# Side-chain recognition at a strand edge of TsaE

An exposed β-strand edge poses a problem of specificity: its backbone can hydrogen-bond to almost any strand, so recognition falls to the surrounding mix of hydrophobic and charged side chains. Here a 66-residue minibinder meets such a site on the bacterial tRNA threonylcarbamoyladenosine biosynthesis protein TsaE.

Target sequence: MPSRRLLADETATRTAGGKLARLVKPPLFVALKGELGAGKTTFAGGFAAGLGHKGAVASPTFAMVNEYRKLTPRVVHMDLYRAGPLDLPGLALEEYFEDAGAVCLVEWPENAGDLLPKDRLEVTLHHAKEGRTLAWHGTGARSKALAAKWRP

Starting binder: RRAPGARPIRVILRPPARPAPGEDPDVINTTFLVPDEEGRLRPLGSDYSAEETEAAIYLYDATVVR

Predicted starting complex, target first:
């Protein structure tokens, strides 16, 4: 059964990301699911801030991949909203997903098809009447251990 | 319109030497461009025109990655 929490506001969503950041060791793949505006980018910003990033974090419509090379561990934040199945070979996403020194945060992971790592933390945000619901589970040994430790 | 069978071109966008407030020059931004039927490059899945795309590329120090 996936774990679940209510997140009262944007600050709570950002805090949940920051708390996860303090627990992670590379490699890690986080599949960020949820409808548009559900808080995925806010979560990713909180994650980066939890590792010491000071600037803004956005999913700009123009850029698809943001690499935070000075963070430890390195962070790759990706938004696949615009990717279709026929595009996948040309994107070479496995180069990002298989980087043993990095943590990948991928929005719209559904668009990556079979390229998703088997061991991944699945994080889902939904709109709720008051705030957001956060649900999470791991799909493999490392992600399941992380899911058990994380208290968003 | 996207040219049939066109493979996306990976482009690294770097902030200019004097980044705007909130930009981090150490964050590497990557986009993927596809040619339209006239051969002009546009972001994958985007409604951006080729002219808007060219302006954004010149604003950032873009590098094609193979």

Binding has not been measured; all structures and outcomes here are computed predictions. Each mutant is compared with the parent sequence, meaning the best design so far, and every replacement is in the binder.

## 1. T31F and F32L

In the binder's second strand, T31 touches target F62 and hydrogen-bonds to its backbone, while F32 rests against target M64 and L91. Consider T31F with F32L, which is predicted to worsen binding greatly. No reliable complex emerges. A lost hydrogen bond or reduced hydrophobic contact could be responsible.

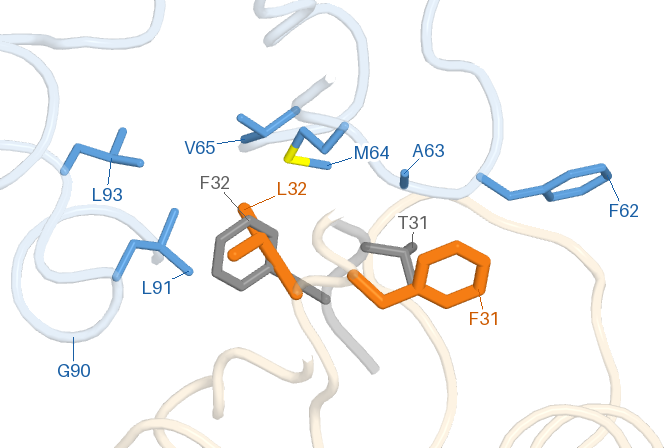
F32L and T31F near target F62, M64 and L91, with old side chains gray, new ones orange and target residues blue. Each close-up shows one of several predicted models, with close polar atoms joined by dashes; the text follows the consensus of the predictions, so the two can differ.

## 2. I28T and F32V

Binder I28 pairs its backbone with target E67 and touches target R69; F32 covers target M64 and L91. Relative to the parent sequence, the I28T/F32V mutant is expected to bind worse. Its placement is uncertain, but both replacements remove nonpolar surface, which may loosen the packing along the strand.

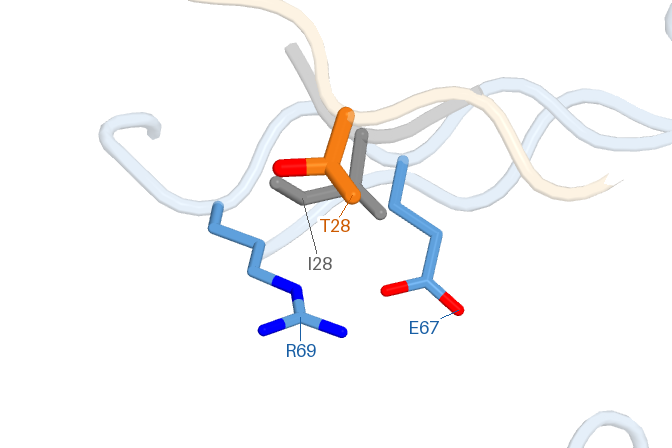
I28T beside target E67 and R69.

## 3. R10Y and L13I

Binder R10 forms a salt bridge with target E95 and hydrogen-bonds to the target L91 backbone; L13 touches target F62. For the R10Y/L13I mutant, the predicted interface is weaker. The new contacts cannot be assigned. Tyrosine lacks the charge for a salt bridge, though isoleucine's different branching may also matter.

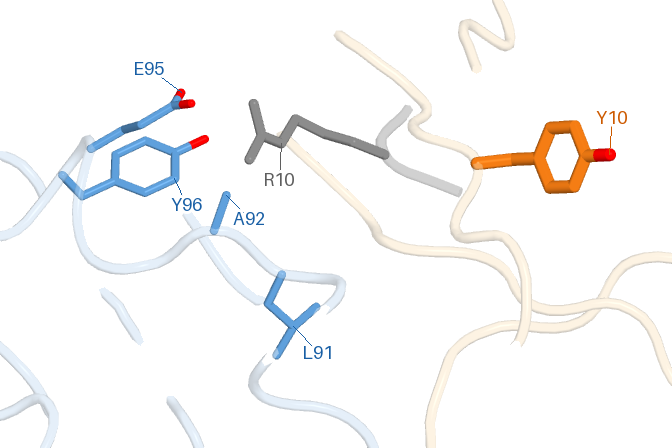
R10Y near target L91, E95 and Y96.

## 4. P8H and T31Y

Binder P8 lies against target G90 and L91, and T31 bonds to the target F62 backbone. Of the two, the parent sequence and the P8H/T31Y mutant, the better predicted binder is the parent. The mutant has no dependable docking geometry, perhaps because the loop loses proline's rigidity or the strand gains a bulky ring.

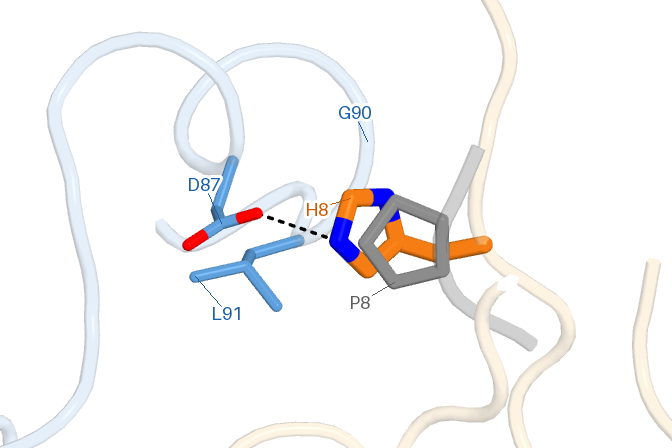
P8H beside target D87, G90 and L91.

## 5. R10H and N29D

Binder R10 pairs with target E95, while N29 touches target A63 and hydrogen-bonds to target N66. Consider R10H with N29D, which sharply worsens modelled binding. The bound arrangement is unresolved. Histidine is short and mostly neutral, and aspartate lacks asparagine's hydrogen-bond donor, so either polar contact could fail.

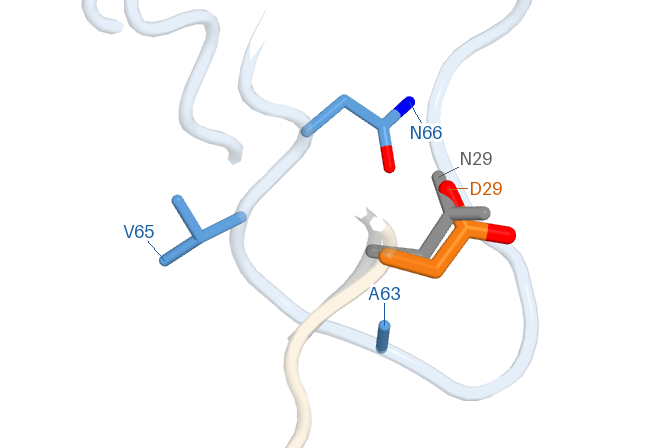
N29D near target A63, V65 and N66.

## 6. T31V and P43F

Binder T31 and P43 both touch target F62, the threonine also bonding to its backbone. Relative to the parent sequence, T31V with P43F is expected to bind about the same, and the mutant is not adopted.

V31 contacts target F62 and A63 without the hydrogen bond, F43 meets target F62, and binder Y48 loses its bond to target T61. Valine's threonine-like shape may be tolerated, or the replacements may offset each other.

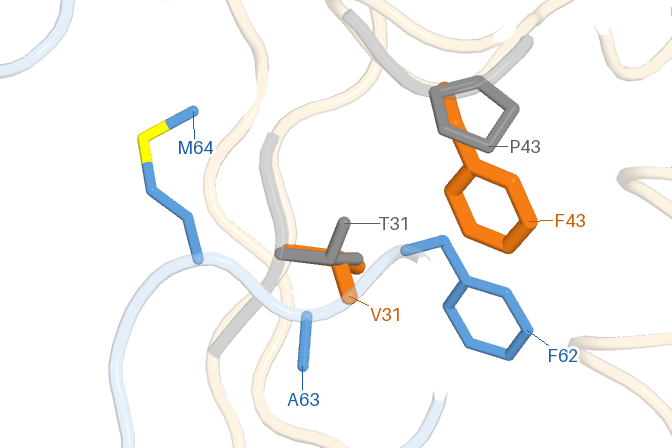
T31V and P43F around target F62, A63 and M64.

## 7. L13Q and L44K

Binder L13 leans on target F62, and L44 on target D87. For the L13Q/L44K mutant, computed binding is poorer. No trustworthy structure shows whether lysine reaches the nearby carboxylate. Exchanging leucines for polar residues plausibly costs more in packing than any charge attraction returns.

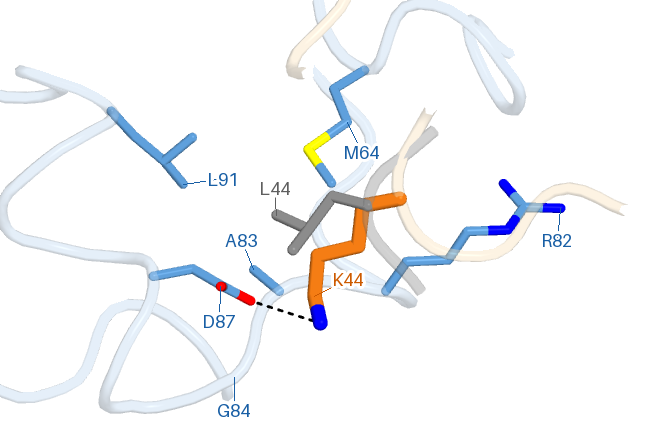
L44K among target M64, R82, D87 and L91.

## 8. L44S and G45Y

Binder L44 touches target D87, and the G45 backbone hydrogen-bonds to target R82. Between the parent sequence and the L44S/G45Y mutant, the prediction favors the parent. The mutant cannot be placed reliably. Serine offers little packing surface, and tyrosine may resist a loop conformation that glycine allows.

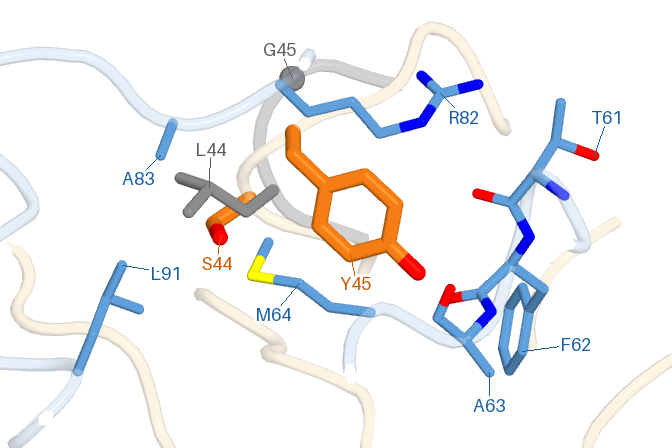
G45Y and L44S, laid onto the parent's pose, near target F62, M64 and R82.

## 9. P8L and L33S

Binder P8 contacts target G90 and L91, whereas L33, in the second strand, has no lasting target partner. Consider P8L with L33S, which lowers predicted affinity. Without a credible complex, contacts cannot explain this; a looser loop or a less stable strand is possible.

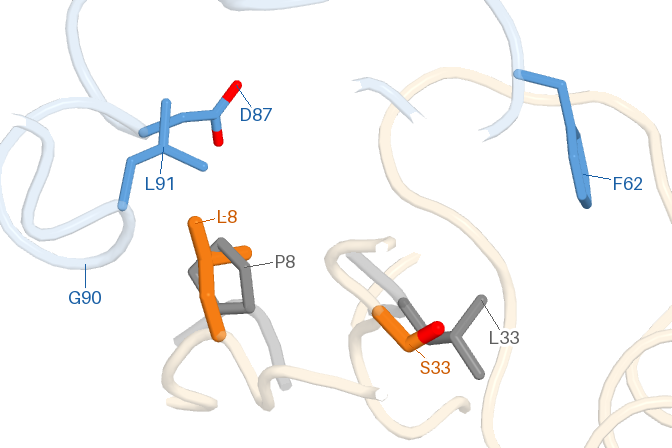
P8L and L33S with target F62, D87, G90 and L91.

## 10. R18D and F32Y

Binder loop residue R18 makes no persistent target contact, and F32 sits on target M64 and L91. Relative to the parent sequence, the R18D/F32Y mutant is predicted to bind better, and it becomes the new parent.

Y32 keeps the ring's packing and adds a hydrogen bond to the target L91 backbone. Binder P8 leaves target G90, and binder Y48 loses its bond to target T61. The added hydroxyl is the likelier cause of the gain, although D18, still without a partner, could act through overall charge.

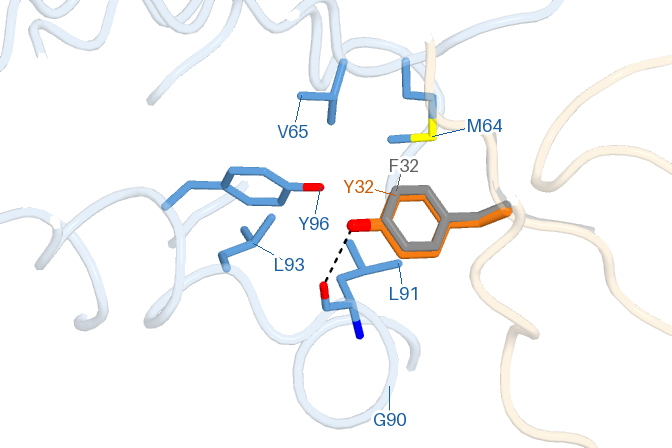
F32Y among target M64, V65, L91 and Y96.

## 11. R7I and T31Y

Binder R7 grazes target P89 and G90, while T31 engages target F62. For the R7I/T31Y mutant, the modelled interface binds less well.

I7 has no stable contact. Y31 touches target F62 and A63 but lacks threonine's hydrogen bond, and binder L13 and A56 both leave target F62. The ring may crowd them away, a cost apparently unmet by a new backbone bond between binder D26 and target R69.

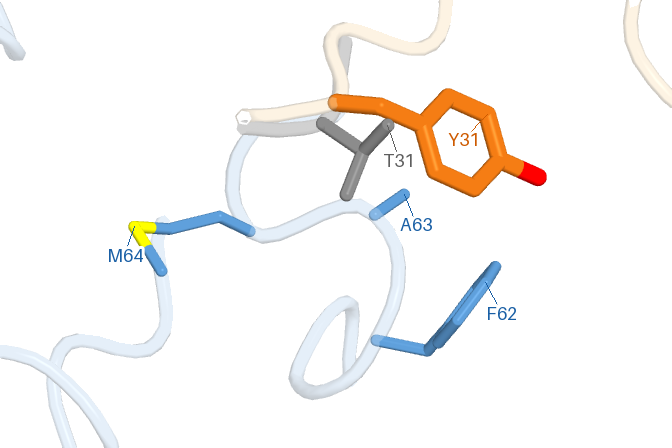
T31Y beside target F62, A63 and M64.

## 12. L44F and Y48H

Binder L44 now touches target M64 and D87, and Y48 rests on target F62. Of the parent sequence and the L44F/Y48H mutant, the stronger computed binder is the parent. The mutant's contacts are indeterminate. Phenylalanine may fit leucine's space poorly, or histidine may cover the target ring less well.

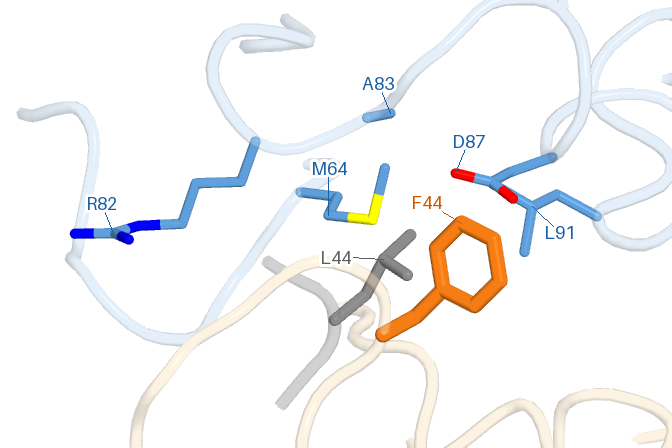
L44F near target M64, R82, D87 and L91.

## 13. P43F and S46M

Binder P43, in the third strand, contacts target F62, while S46 only brushes target R82. Consider P43F with S46M, which improves predicted binding; both replacements are carried forward.

F43 stays on target F62, and M46 spans target T61, F62 and R82. Binder L13 and N29 reach target P60, and the backbone bond to target R82 passes from binder G45 to L44. Since mutant 6 contains P43F without a net gain, methionine's broader packing is a plausible cause, but neither replacement is tested alone.

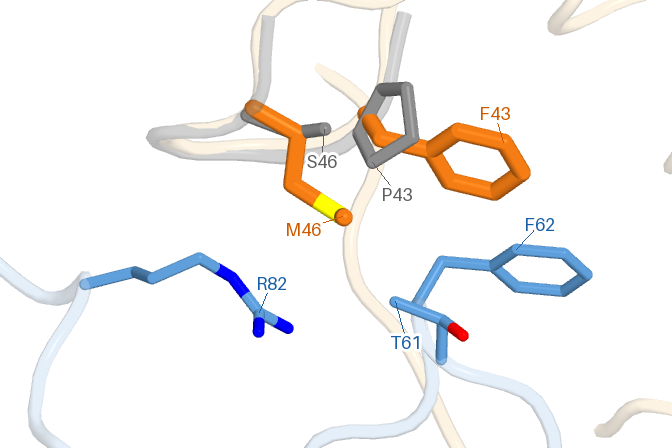
S46M and P43F with target T61, F62 and R82.

## 14. R2N and P8H

Binder R2 makes a salt bridge with target D87, and P8 touches target D87, G90 and L91. Relative to the parent sequence, R2N with P8H is expected to bind more weakly.

N2 disengages. H8 keeps proline's partners and hydrogen-bonds to target D87, and binder R10 regains its bond to target L91, but some packing on target P60 and T61 disappears. The hydrogen bonds may be inadequate substitutes for the ion pair.

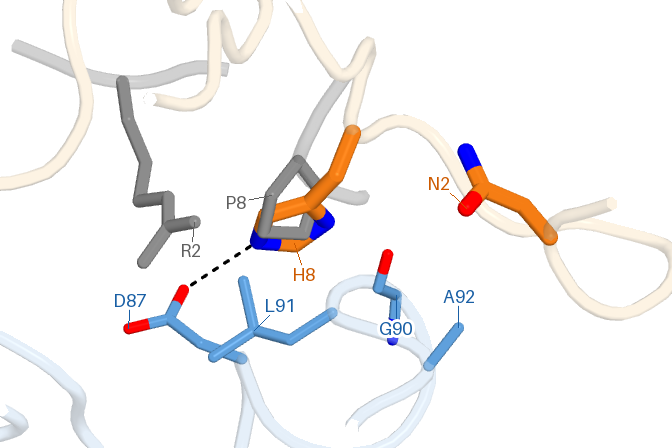
P8H and R2N near target D87, G90 and L91.

## 15. R2Q and T31W

Binder R2 pairs with target D87, and T31 bonds to the target F62 backbone. For the R2Q/T31W mutant, the predicted interface is far weaker.

Q2 scarcely reaches target D87. W31 lies on target F62 and A63 without the hydrogen bond, while binder L13, M46 and Y60 lose target F62, T61 and P60, respectively. Crowding by the indole probably compounds the missing salt bridge.

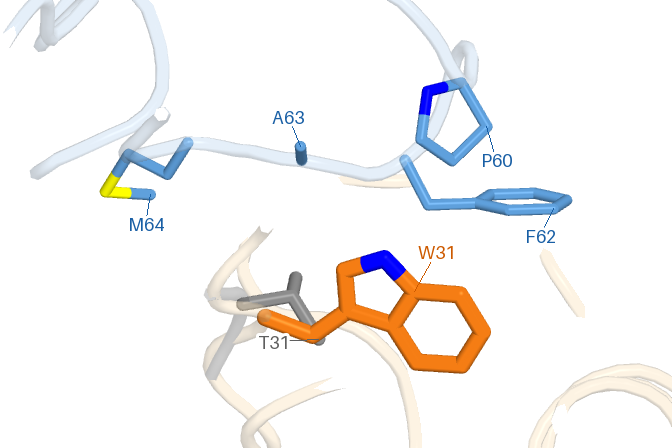
T31W beside target P60, F62, A63 and M64.

## 16. R10V and P25T

Binder R10 holds its salt bridge to target E95, and P25 makes glancing contact with target R69. Between the parent sequence and the R10V/P25T mutant, the better modelled binder is the parent.

V10 merely skims target G90, and T25 finds no regular partner. Binder P8 leaves target D87, and binder L44 loses its bond to target R82. As in mutants 3 and 5, removing arginine's charge is a likely cause.

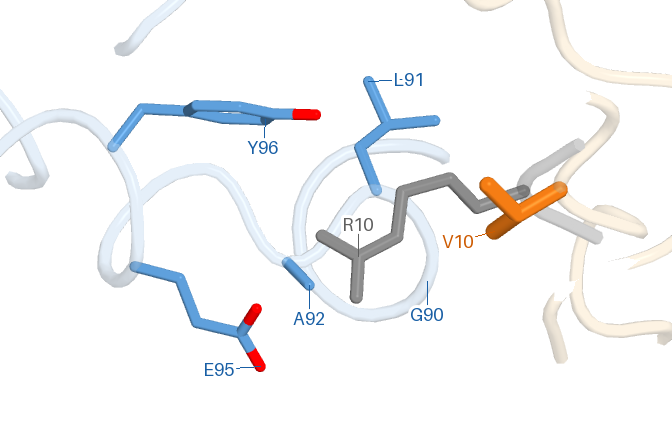
R10V near target G90, L91, E95 and Y96.

## 17. P8K and G45K

Binder P8 nestles against target D87, G90 and L91, while G45 lightly touches target R82. Consider P8K with G45K, which is expected to worsen binding severely. No convincing complex forms. Lysine may be repelled by target R82, and both loops lose residues with distinctive backbone preferences.

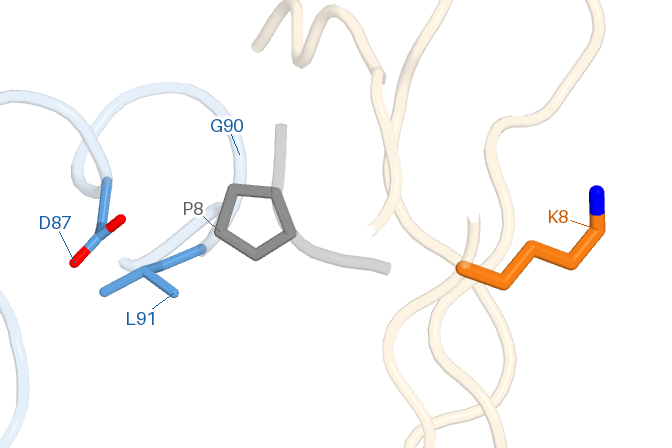
P8K, laid onto the parent's pose, beside target D87, G90 and L91.

## 18. E23I and M46E

Binder E23 has marginal contact with target A58 and P60, while M46 lies across target T61, F62 and R82. Relative to the parent sequence, the E23I/M46E mutant is predicted to bind far better, and both replacements are kept.

E46 still touches target F62 and R82 and adds a salt bridge to the latter; I23 has no consistent partner. Binder R10 and T30 gain hydrogen bonds to target Y96. Binder L13 and D24 lose packing on target P60 and H53, respectively, and binder L44 loses its bond to target R82. Glutamate probably helps by combining nonpolar methylenes with a complementary charge, though an indirect contribution from E23I remains possible.

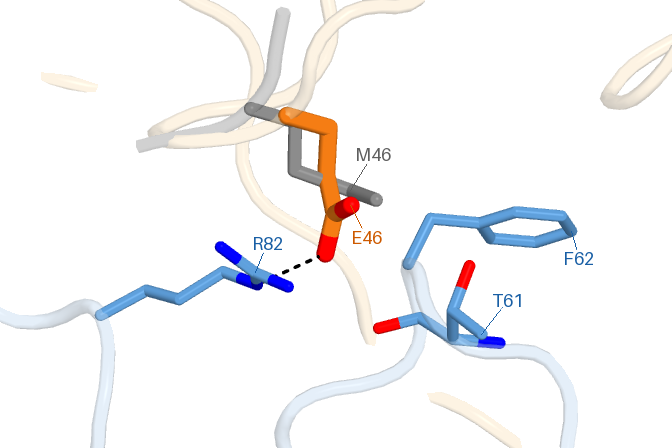
M46E with target T61, F62 and R82.

## What TsaE asks of a binder

The best design overall is mutant 18, carrying R18D, E23I, F32Y, P43F and S46E relative to the start. Its interface is confidently modelled, and its predicted binding is far better than that of the starting binder.

Final sequence: RRAPGARPIRVILRPPADPAPGIDPDVINTTYLVPDEEGRLRFLGEDYSAEETEAAIYLYDATVVR

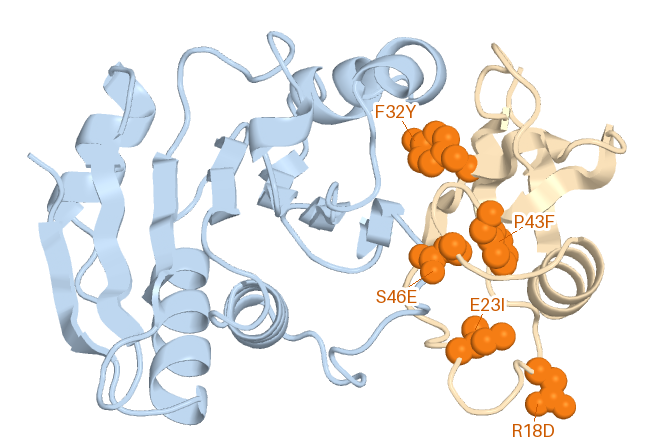
The whole final complex, with the target pale blue, the binder pale orange and side chains that differ from the start as orange spheres.

The predictions favor a binder strand that pairs through I28 and T30 with the backbone of target M64, V65 and E67. They prefer a compact, β-branched residue at binder position 31, and tyrosine at 32, where it packs on target M64 and L91 and hydrogen-bonds to the latter's backbone. Binder L13, F43, Y48, A56 and Y60 supply nonpolar and aromatic surface around target F62.

Around this core, the favored charges complement the target: binder R2, R10 and E46 pair with target D87, E95 and R82, respectively. Binder D26, never varied, pairs with target K70. In the binder's loops, the preferred designs retain P8, L44 and G45.

The predictions disfavor aromatic rings at binder position 31, aliphatic residues at 32, large side chains at 45 and loss of arginine at 2 or 10. Because every mutant carries paired replacements, these single-position preferences remain inferences.